Designing an antibody Fv against GpW

The target is the GpW protein, possibly just one domain of it, with this sequence: MAYTAADLARIQSAIAKGELEVQYADRKVRYRSIAELREAQTEIVRALDRANPRSRVFRLRHGGKGVR

Its site is a largely helical surface that mixes aliphatic side chains with glutamines and arginines. The binder is an antibody Fv, which starts as: VH: QLQLQESGPGLVKPSETLTLTCTVSGGSISSGLNNWVWIRQPPGKGLEWIGHIFLPEYTNYNPSLKSRVTVSVDTSKNQFSLKLNSVAATDTALYYCARGKIGVGGITDVIWGQGTLVTVSS VL: QSALTQPASVSGSPGQSITISCTGTSSYFGDGYSISWYQQHPGKAPELMIYKASERPSGVSDRFSGSKSGNTASLTISGLQAEDEADYYCSSSFLIGPWVFGGGTKLTVL

Predicted starting complex, target first:
Amino acid sequence: MAYTAADLARIQSAIAKGELEVQYADRKVRYRSIAELREAQTEIVRALDRANPRSRVFRLRHGGKGVR
Amino acid sequence: QLQLQESGPGLVKPSETLTLTCTVSGGSISSGLNNWVWIRQPPGKGLEWIGHIFLPEYTNYNPSLKSRVTVSVDTSKNQFSLKLNSVAATDTALYYCARGKIGVGGITDVIWGQGTLVTVSS
Amino acid sequence: QSALTQPASVSGSPGQSITISCTGTSSYFGDGYSISWYQQHPGKAPELMIYKASERPSGVSDRFSGSKSGNTASLTISGLQAEDEADYYCSSSFLIGPWVFGGGTKLTVL
Repeated sequence: MAYTAADLARIQSAIAKGELEVQYADRKVRYRSIAELREAQTEIVRALDRANPRSRVFRLRHGGKGVR
Repeated sequence: QLQLQESGPGLVKPSETLTLTCTVSGGSISSGLNNWVWIRQPPGKGLEWIGHIFLPEYTNYNPSLKSRVTVSVDTSKNQFSLKLNSVAATDTALYYCARGKIGVGGITDVIWGQGTLVTVSS
Repeated sequence: QSALTQPASVSGSPGQSITISCTGTSSYFGDGYSISWYQQHPGKAPELMIYKASERPSGVSDRFSGSKSGNTASLTISGLQAEDEADYYCSSSFLIGPWVFGGGTKLTVL
């Protein structure tokens, strides 16, 4: 699932307000708890970090050439 | 290496609007996950967060300043700006821009500009 | 004025360890909040020393360590050196949400 920077802002706003429902760009999601919201927020940050060109280059190097 | 530099007037009259600009070099203001932040420090006193923008348009402001402050970005110039309306002597401070890098679990790096002194004097 | 409370000053002798505290409410120390520590020498911009309560940026000496317990964060400087004399600020933030700073602590090395 592709996330945008705006989605991070949306979930941050929901967490700040104590709201369990987040309207993302392509769907609405209802969470069971604030803990689940925070887990989702972490996943969004990880997904956005994986889109970082520097991170993707290192992943390809691990897969093809090894770490060294 | 990302570098930030503040620019703007050193002297502003009471009741006028203070406008400061932060020029970003060594990287694009549009790339990555970053808070673009304004912080000030009155002479001899502590640091005070003014506000920041997370692109494209998510802003947060210090509640004590919210009615007077706007933070904005000009991506074509690789700059972000602070506008503080209706300044008073208590707004005299060293003003810093900063970049807070967002990672898993929180802010993972912060780079500061050198600071620019703004004096509000009648 | 500060949402986070720090001692106004601390002092130590070269070679000693010192600890600076930063205390807030649960609103600034709960899950998702990130505690940072900054060092500021006179006339200079602040510099990040600790992020996420206990992590060091690249280039920061391992003499600097951070921890958090309950609503208190601590910065510990071991092997105190003259150049550690500076002002130290804690900060709390929640990703793209608001930032708050402590009032600052002046460290004197005697």

Binder residues carry H: or L: for the heavy or light chain, target residues have no prefix, and numbering is sequential along each chain. All structures and outcomes here are computed predictions, not measurements. Each mutant is made from, and compared with, the best design so far, called the baseline.

What happens with H:L33M, H:Y58F, L:F94H and L:L95T together? In the baseline, H:L33 rests on L48, H:Y58 on A9 and L:L95 on Q41, while L:F94 contacts Q12, I15 and R38 and hydrogen-bonds to Q12 through its backbone. Predicted binding is reduced, and no reliable pose emerges. Making two CDR-L3 contacts more polar may be the cost.

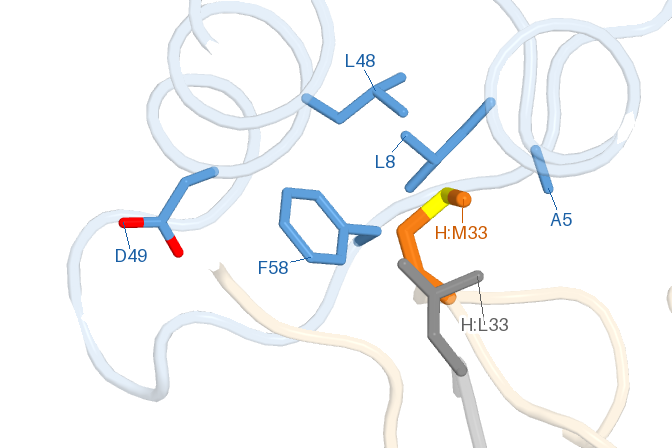
H:L33M is shown near target A5, L8, L48 and D49, with the old side chain gray, the new one orange and the target blue. Here and below, any dashes link polar atoms that lie close in one sampled model; the discussion ignores those that don't recur across predictions.

How does H:F54Y fare alongside H:G103D? The phenylalanine lies against A5 and L8, and the glycine grazes V45 and D49. The pair is predicted to be deleterious, leaving the binder's placement uncertain. The hydroxyl may suit a nonpolar patch poorly, or the aspartate may repel D49.

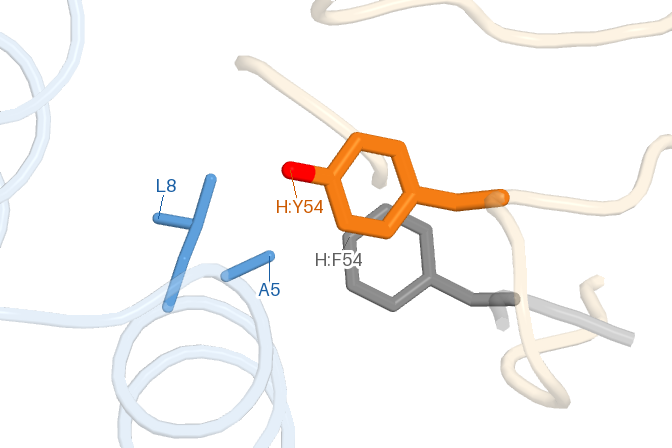
H:F54Y is shown with target A5 and L8.

What if H:F54Y comes with L:F94R, L:I96V and L:G97D instead? Beyond the two phenylalanine contacts, this involves L:I96, which covers L8, A9 and Q12, and L:G97, which brushes Q12. The mutant is a poorer predicted binder, without a settled pose. Arginine near R38 and a shorter side chain against L8 are both plausible liabilities.

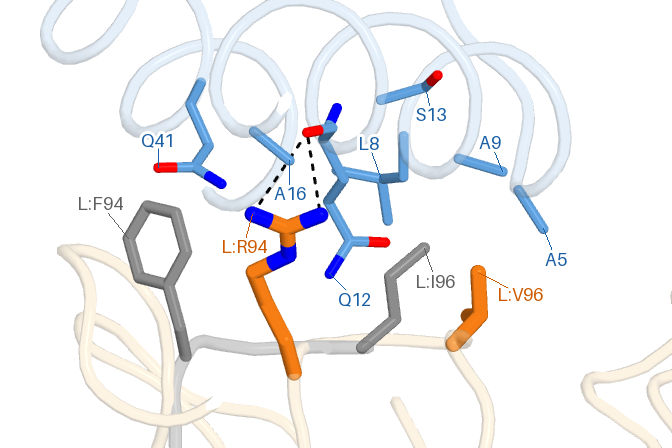
L:F94R and L:I96V appear with target L8, A9, Q12 and A16.

Where do H:L33R, H:L55H, H:Y58P and L:D31Y lead? The original heavy-chain residues meet L48, A5 (faintly) and A9, respectively, while L:D31 lies against R38 and bonds to it through its backbone. The modelled interface deteriorates. There is no dependable structure to consult, but a charge beside L48 or a proline constraining CDR-H2 could be responsible.

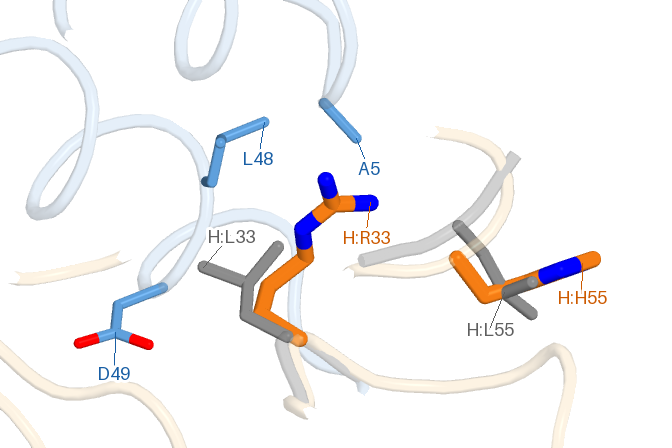
H:L33R and H:L55H are overlaid on the baseline pose beside target A5, L48 and D49.

What comes of redistributing bulk with L:L95F and L:I96G? The leucine touches Q41, and the isoleucine spans L8, A9 and Q12. The change is expected to hurt, and the binder finds no clear position. Glycine has no side chain, so it probably gives up the isoleucine's packing and loosens the loop.

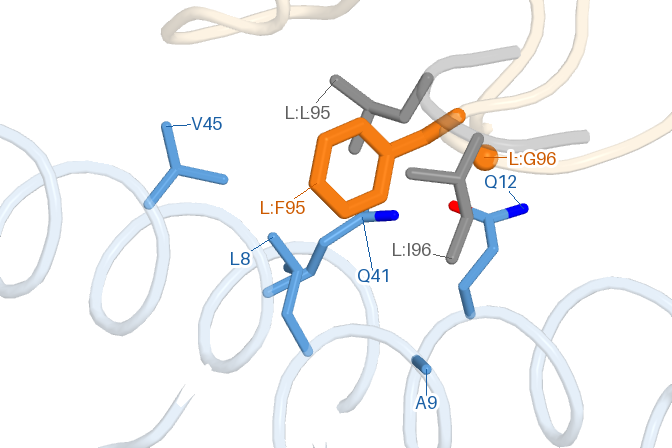
L:L95F and L:I96G appear with target L8, A9, Q12, Q41 and V45.

How about H:G103Y, L:D31Q, L:F94H and L:I96E? The glycine skims V45 and D49, the aspartate holds R38, and the two CDR-L3 residues flank Q12. Predicted binding is reduced, with no trustworthy pose. One suspect is the glutamate, whose charge would be costly to bury against L8 and A9.

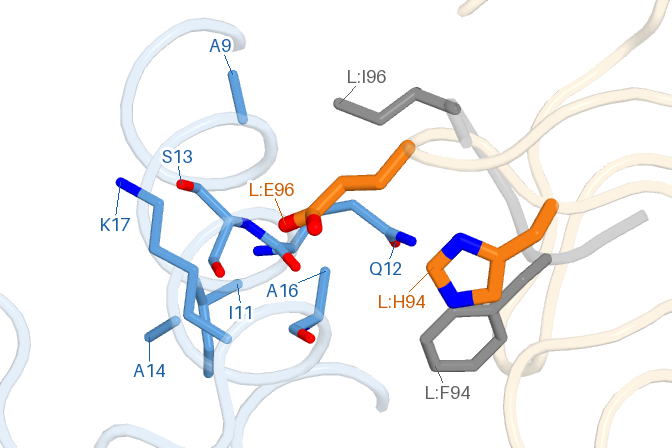
L:I96E and L:F94H are overlaid on the baseline pose near target A9, Q12 and A16.

What follows from enlarging two contacts with H:L33Y and H:V104I? The leucine sits on L48 and the valine on R46. This mutant is a poorer predicted binder and cannot be placed with confidence. Room may be limited at one or both positions.

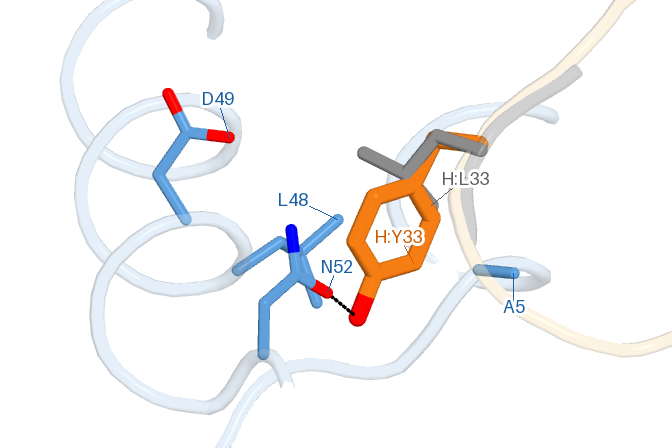
H:L33Y is shown with target A5, L48, D49 and N52.

What do H:G105Y, L:Y28D, L:G32F and L:F94L do? The first two positions have no lasting target contact, L:G32 just reaches R38, and L:F94 meets Q12, I15 and R38. The modelled interface improves greatly, and all four edits enter the baseline.

The pose shifts, with L:F32 settling against I15, I34, L37 and R38, and L:L94 against I15 and A16. The backbone hydrogen bond to Q12 passes from L:94 to L:L95, and L:D31 gains contact with I34. H:Y105 only brushes R38 and T42, and L:D28 stays clear. The likely gain is an aromatic ring covering a hydrophobic patch with leucine fitting beside it, though this mutant alone cannot assign credit.

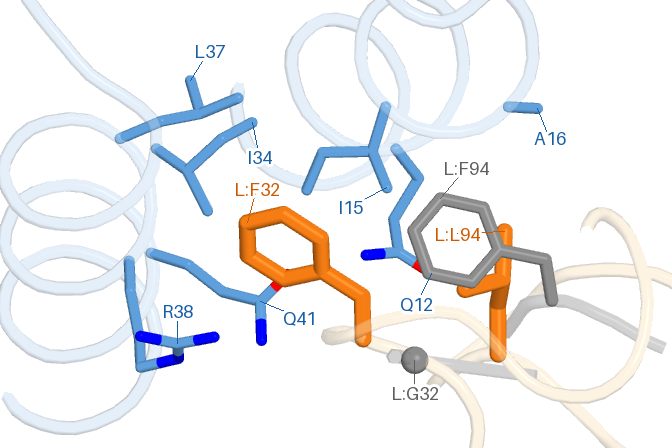
L:F94L and L:G32F appear with target I15, A16, I34, L37 and R38.

Do H:P56G and L:A53V matter, when the proline scarcely reaches A5 and the alanine has no stable contact? Predicted binding is improved, and both edits join the baseline. Neither new residue keeps hold of the target, but H:L33 and H:L55 gain N52 and H:F54 gains L48, while L:D31 loses I34 and L:I96 loses its contacts with Q12. A more flexible CDR-H2 may let its neighbors settle, although the valine's share is unknown.

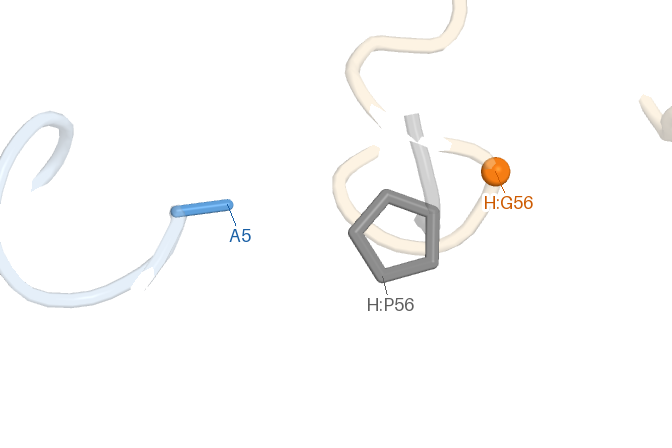
H:P56G is shown with target A5.

What is the effect of H:N34S, H:V110I, L:F32G and L:L94H? H:N34 grazes R54, H:V110 is off the interface, L:F32 covers the patch around I34, and L:L94 meets Q12, I15 and A16. The set is predicted to be strongly deleterious, with no reliable pose. Removing the ring and making its partner polar probably strips away much of the hydrophobic contact.

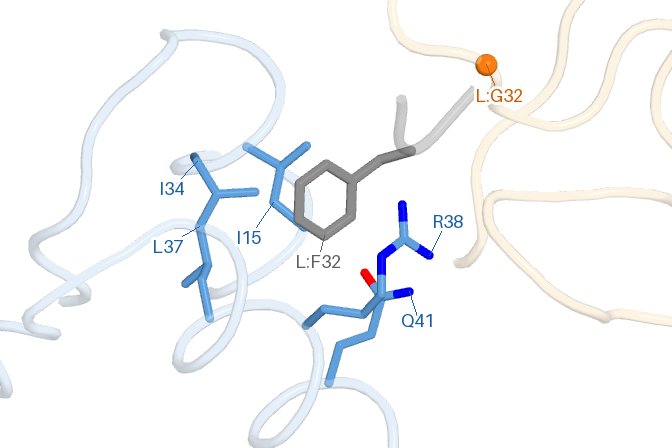
L:F32G is overlaid on the baseline pose with target I15, I34, L37 and R38.

How do H:G32E, H:L33N, H:Y58W and H:K101W play out? H:G32 shares a backbone-to-backbone hydrogen bond with N52, H:L33 contacts L48, D49 and N52, H:Y58 meets A9, and H:K101 lies against R54 despite their like charges. Predicted binding is sharply reduced, and the pose is unresolved. The CDR-H1 edits may disturb both the hydrogen bond and the packing beside it.

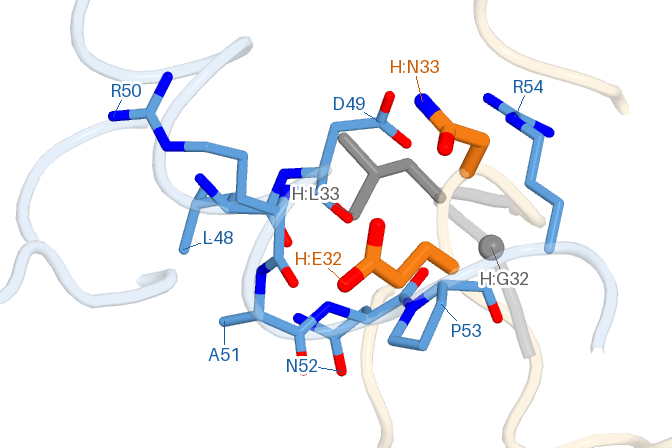
H:L33N and H:G32E are overlaid on the baseline pose near target L48, D49 and N52.

What if two aliphatic residues turn polar, through H:V104Q and L:L94S? The valine touches T42, V45 and R46, and the leucine Q12, I15 and A16. The modelled interface deteriorates badly. Glutamine keeps T42 and R46 and hydrogen-bonds to the latter but loses V45, while serine retains only a trace of contact with Q12. The lost nonpolar packing seems to outweigh the new bond.

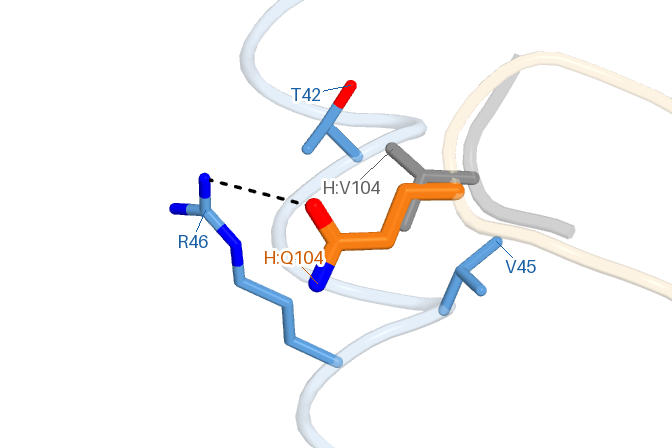
H:V104Q is shown with target T42, V45 and R46.

What about H:L55S, H:Y105Q, L:Y33M and L:L95Y? H:L55 contacts A5 and N52, both tyrosines only skim the target, and L:L95 engages Q12 and Q41. The combination is expected to hurt. L:Y95 adds contact with V45 and a hydrogen bond to Q41, but the pose shifts, and H:G32, H:L33 and H:S55 all let go of N52. Gains in the light chain apparently fail to repay losses in the heavy chain.

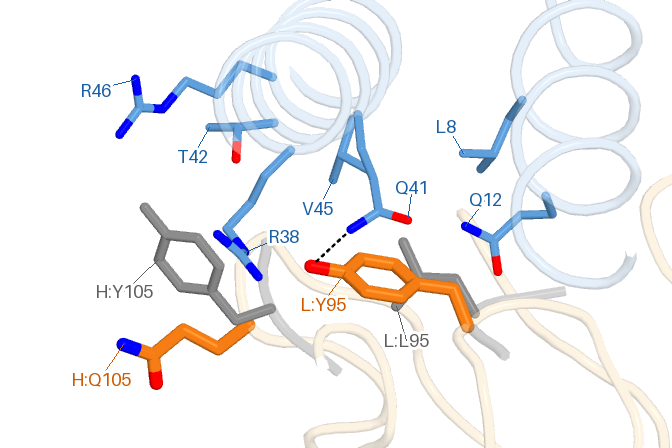
L:L95Y and H:Y105Q appear with target Q12, R38, Q41, T42 and V45.

Which way do H:L33F, H:Y58N, L:D31R and L:L95I move things? The outgoing residues contact, in order, the L48 region, A9, R38, and Q12 with Q41. The mutant is a far poorer predicted binder, lacking a credible pose. Arginine could repel R38, and phenylalanine could crowd L48, but neither edit is tested alone.

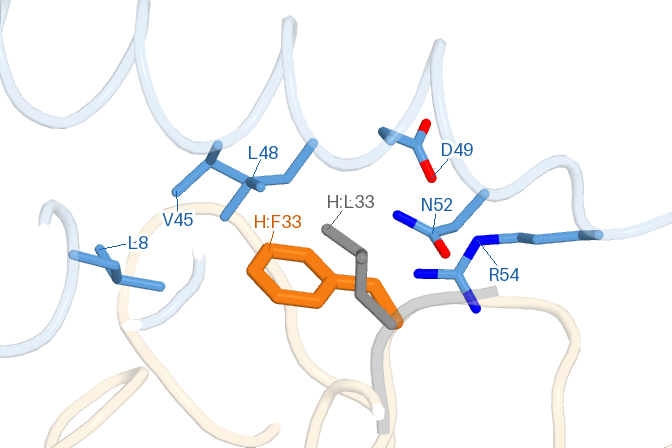
H:L33F is overlaid on the baseline pose with target L48, D49 and N52.

What do two arginines, H:S31R and L:Y33R, bring? The serine rests against R54, and the tyrosine lightly touches A16. Predicted binding is reduced. H:R31 keeps R54 but sits near the positive R56, and L:R33 makes no steady contact. H:Y58 gains A5 and A6, while H:F54 loses A5 and L48 and H:L55 loses N52. Charge repulsion may contribute, along with this rearranged packing.

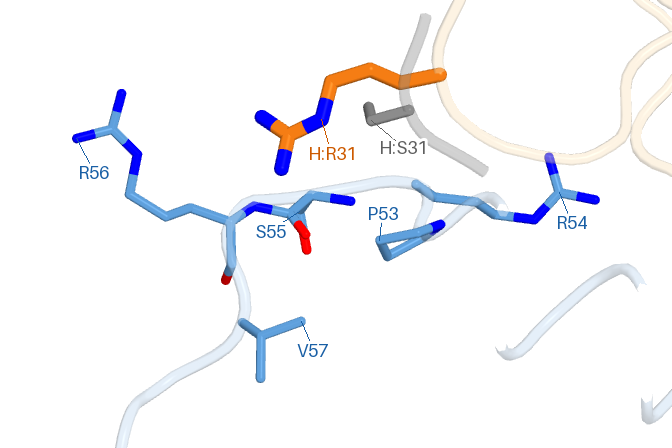
H:S31R is shown with target P53, R54 and R56.

How does the design respond to H:N34I, H:Y105H, L:Y33V and L:L95Q? The first three positions make only glancing contacts, whereas L:L95 lies against Q12 and Q41. The edits are predicted to be highly deleterious, and no convincing pose remains. Losing the leucine's nonpolar surface may matter, but the contacts cannot establish the cause.

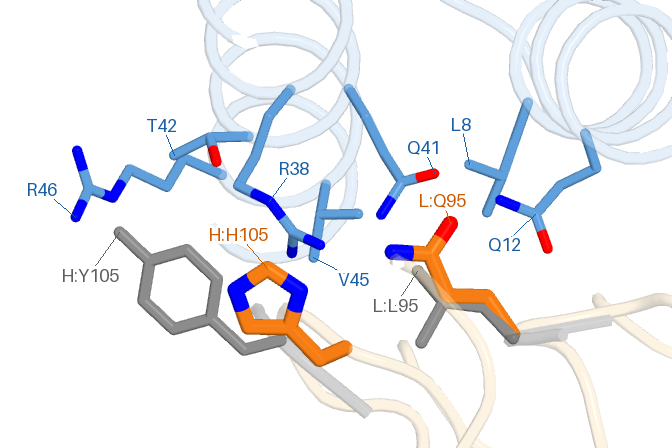
L:L95Q and H:Y105H are overlaid on the baseline pose near target Q12, R38, Q41 and T42.

What happens when L:F32G and L:L94F restore two starting residues? In the baseline, these positions together cover Q12, I15, A16, I34, L37 and R38. The modelled interface deteriorates greatly. Glycine hardly reaches R38, and L:F94 contacts Q12, I15 and Q41, taking back the backbone bond to Q12 from L:L95. Since nothing else is edited, this supports the pair as a major source of the earlier gain, without separating the two.

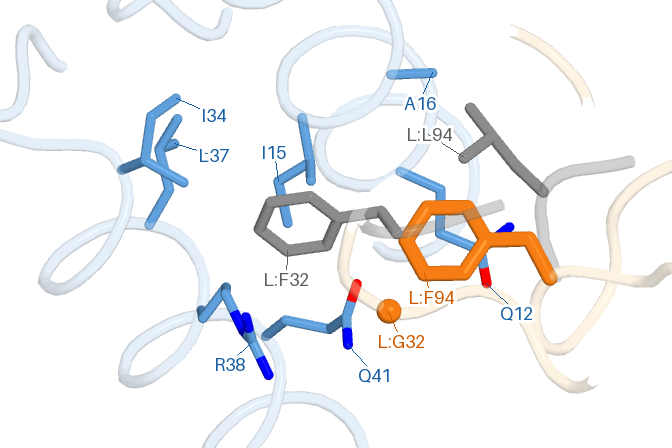
L:L94F and L:F32G appear with target Q12, I15, I34, L37 and R38.

What results from H:V104E with L:Y33W? The valine meets T42, V45 and R46, and the tyrosine brushes A16. Predicted binding is essentially unchanged, so the baseline stays. Glutamate loses V45 but forms a salt bridge with R46, and tryptophan lies against I15 and A16. Gains and losses may cancel. That hints that L:L94S drove much of the drop seen with H:V104Q, though the new contacts here could mask a cost.

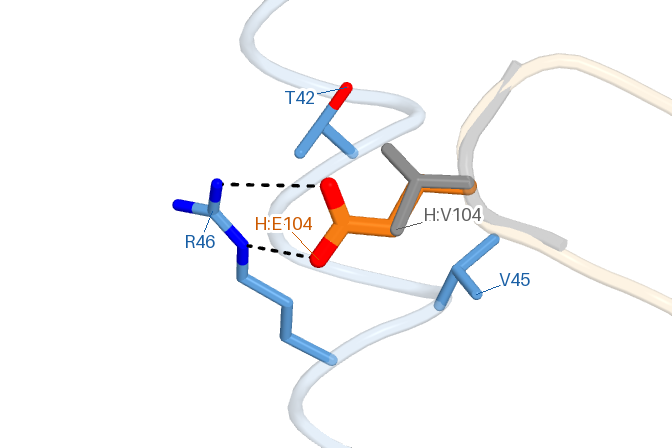
H:V104E is shown with target T42, V45 and R46.

The best design overall carries H:P56G, H:G105Y, L:Y28D, L:G32F, L:A53V and L:F94L. It is a far better predicted binder than the start, and its interface is modelled with moderate confidence. Its sequence is: VH: QLQLQESGPGLVKPSETLTLTCTVSGGSISSGLNNWVWIRQPPGKGLEWIGHIFLGEYTNYNPSLKSRVTVSVDTSKNQFSLKLNSVAATDTALYYCARGKIGVYGITDVIWGQGTLVTVSS VL: QSALTQPASVSGSPGQSITISCTGTSSDFGDFYSISWYQQHPGKAPELMIYKVSERPSGVSDRFSGSKSGNTASLTISGLQAEDEADYYCSSSLLIGPWVFGGGTKLTVL

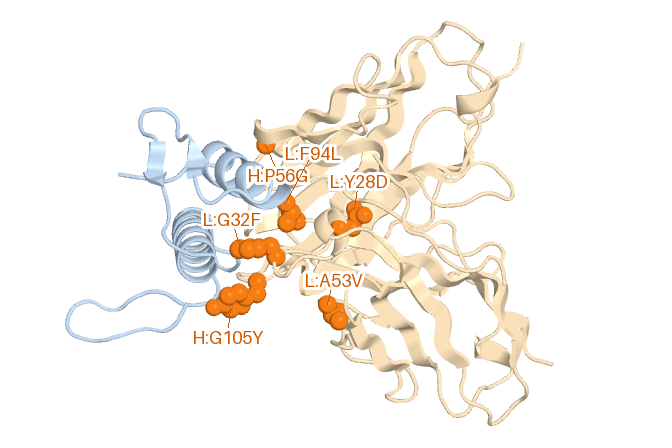
The final complex shows the target in pale blue and the binder in pale orange, with side chains that differ from the start as orange spheres.

Against GpW, the predictions most clearly favor hydrophobic cover for I15, A16, I34, L37 and the neighboring R38, supplied by an aromatic ring at L:32 with leucine at L:94. They also favor keeping aliphatic residues at L:95 and L:96, along with the backbone hydrogen bonds from L:L95 to Q12 and L:D31 to R38.

In the heavy chain, the favored arrangement has H:G32 bonded to N52, and H:L33, H:F54, H:L55 and H:Y58 spreading nonpolar surface over A5, L8, A9, L48 and N52, perhaps helped by glycine at H:56. Valine suits H:104, where glutamate appears tolerated alongside L:Y33W.

Because the edits all come in groups, single-position advice is tentative. Still, the predictions argue against small or polar replacements at L:32 and L:94 to L:96, against replacing H:L33, against adding arginine near R38 or R56, and against trading established packing for one new hydrogen bond.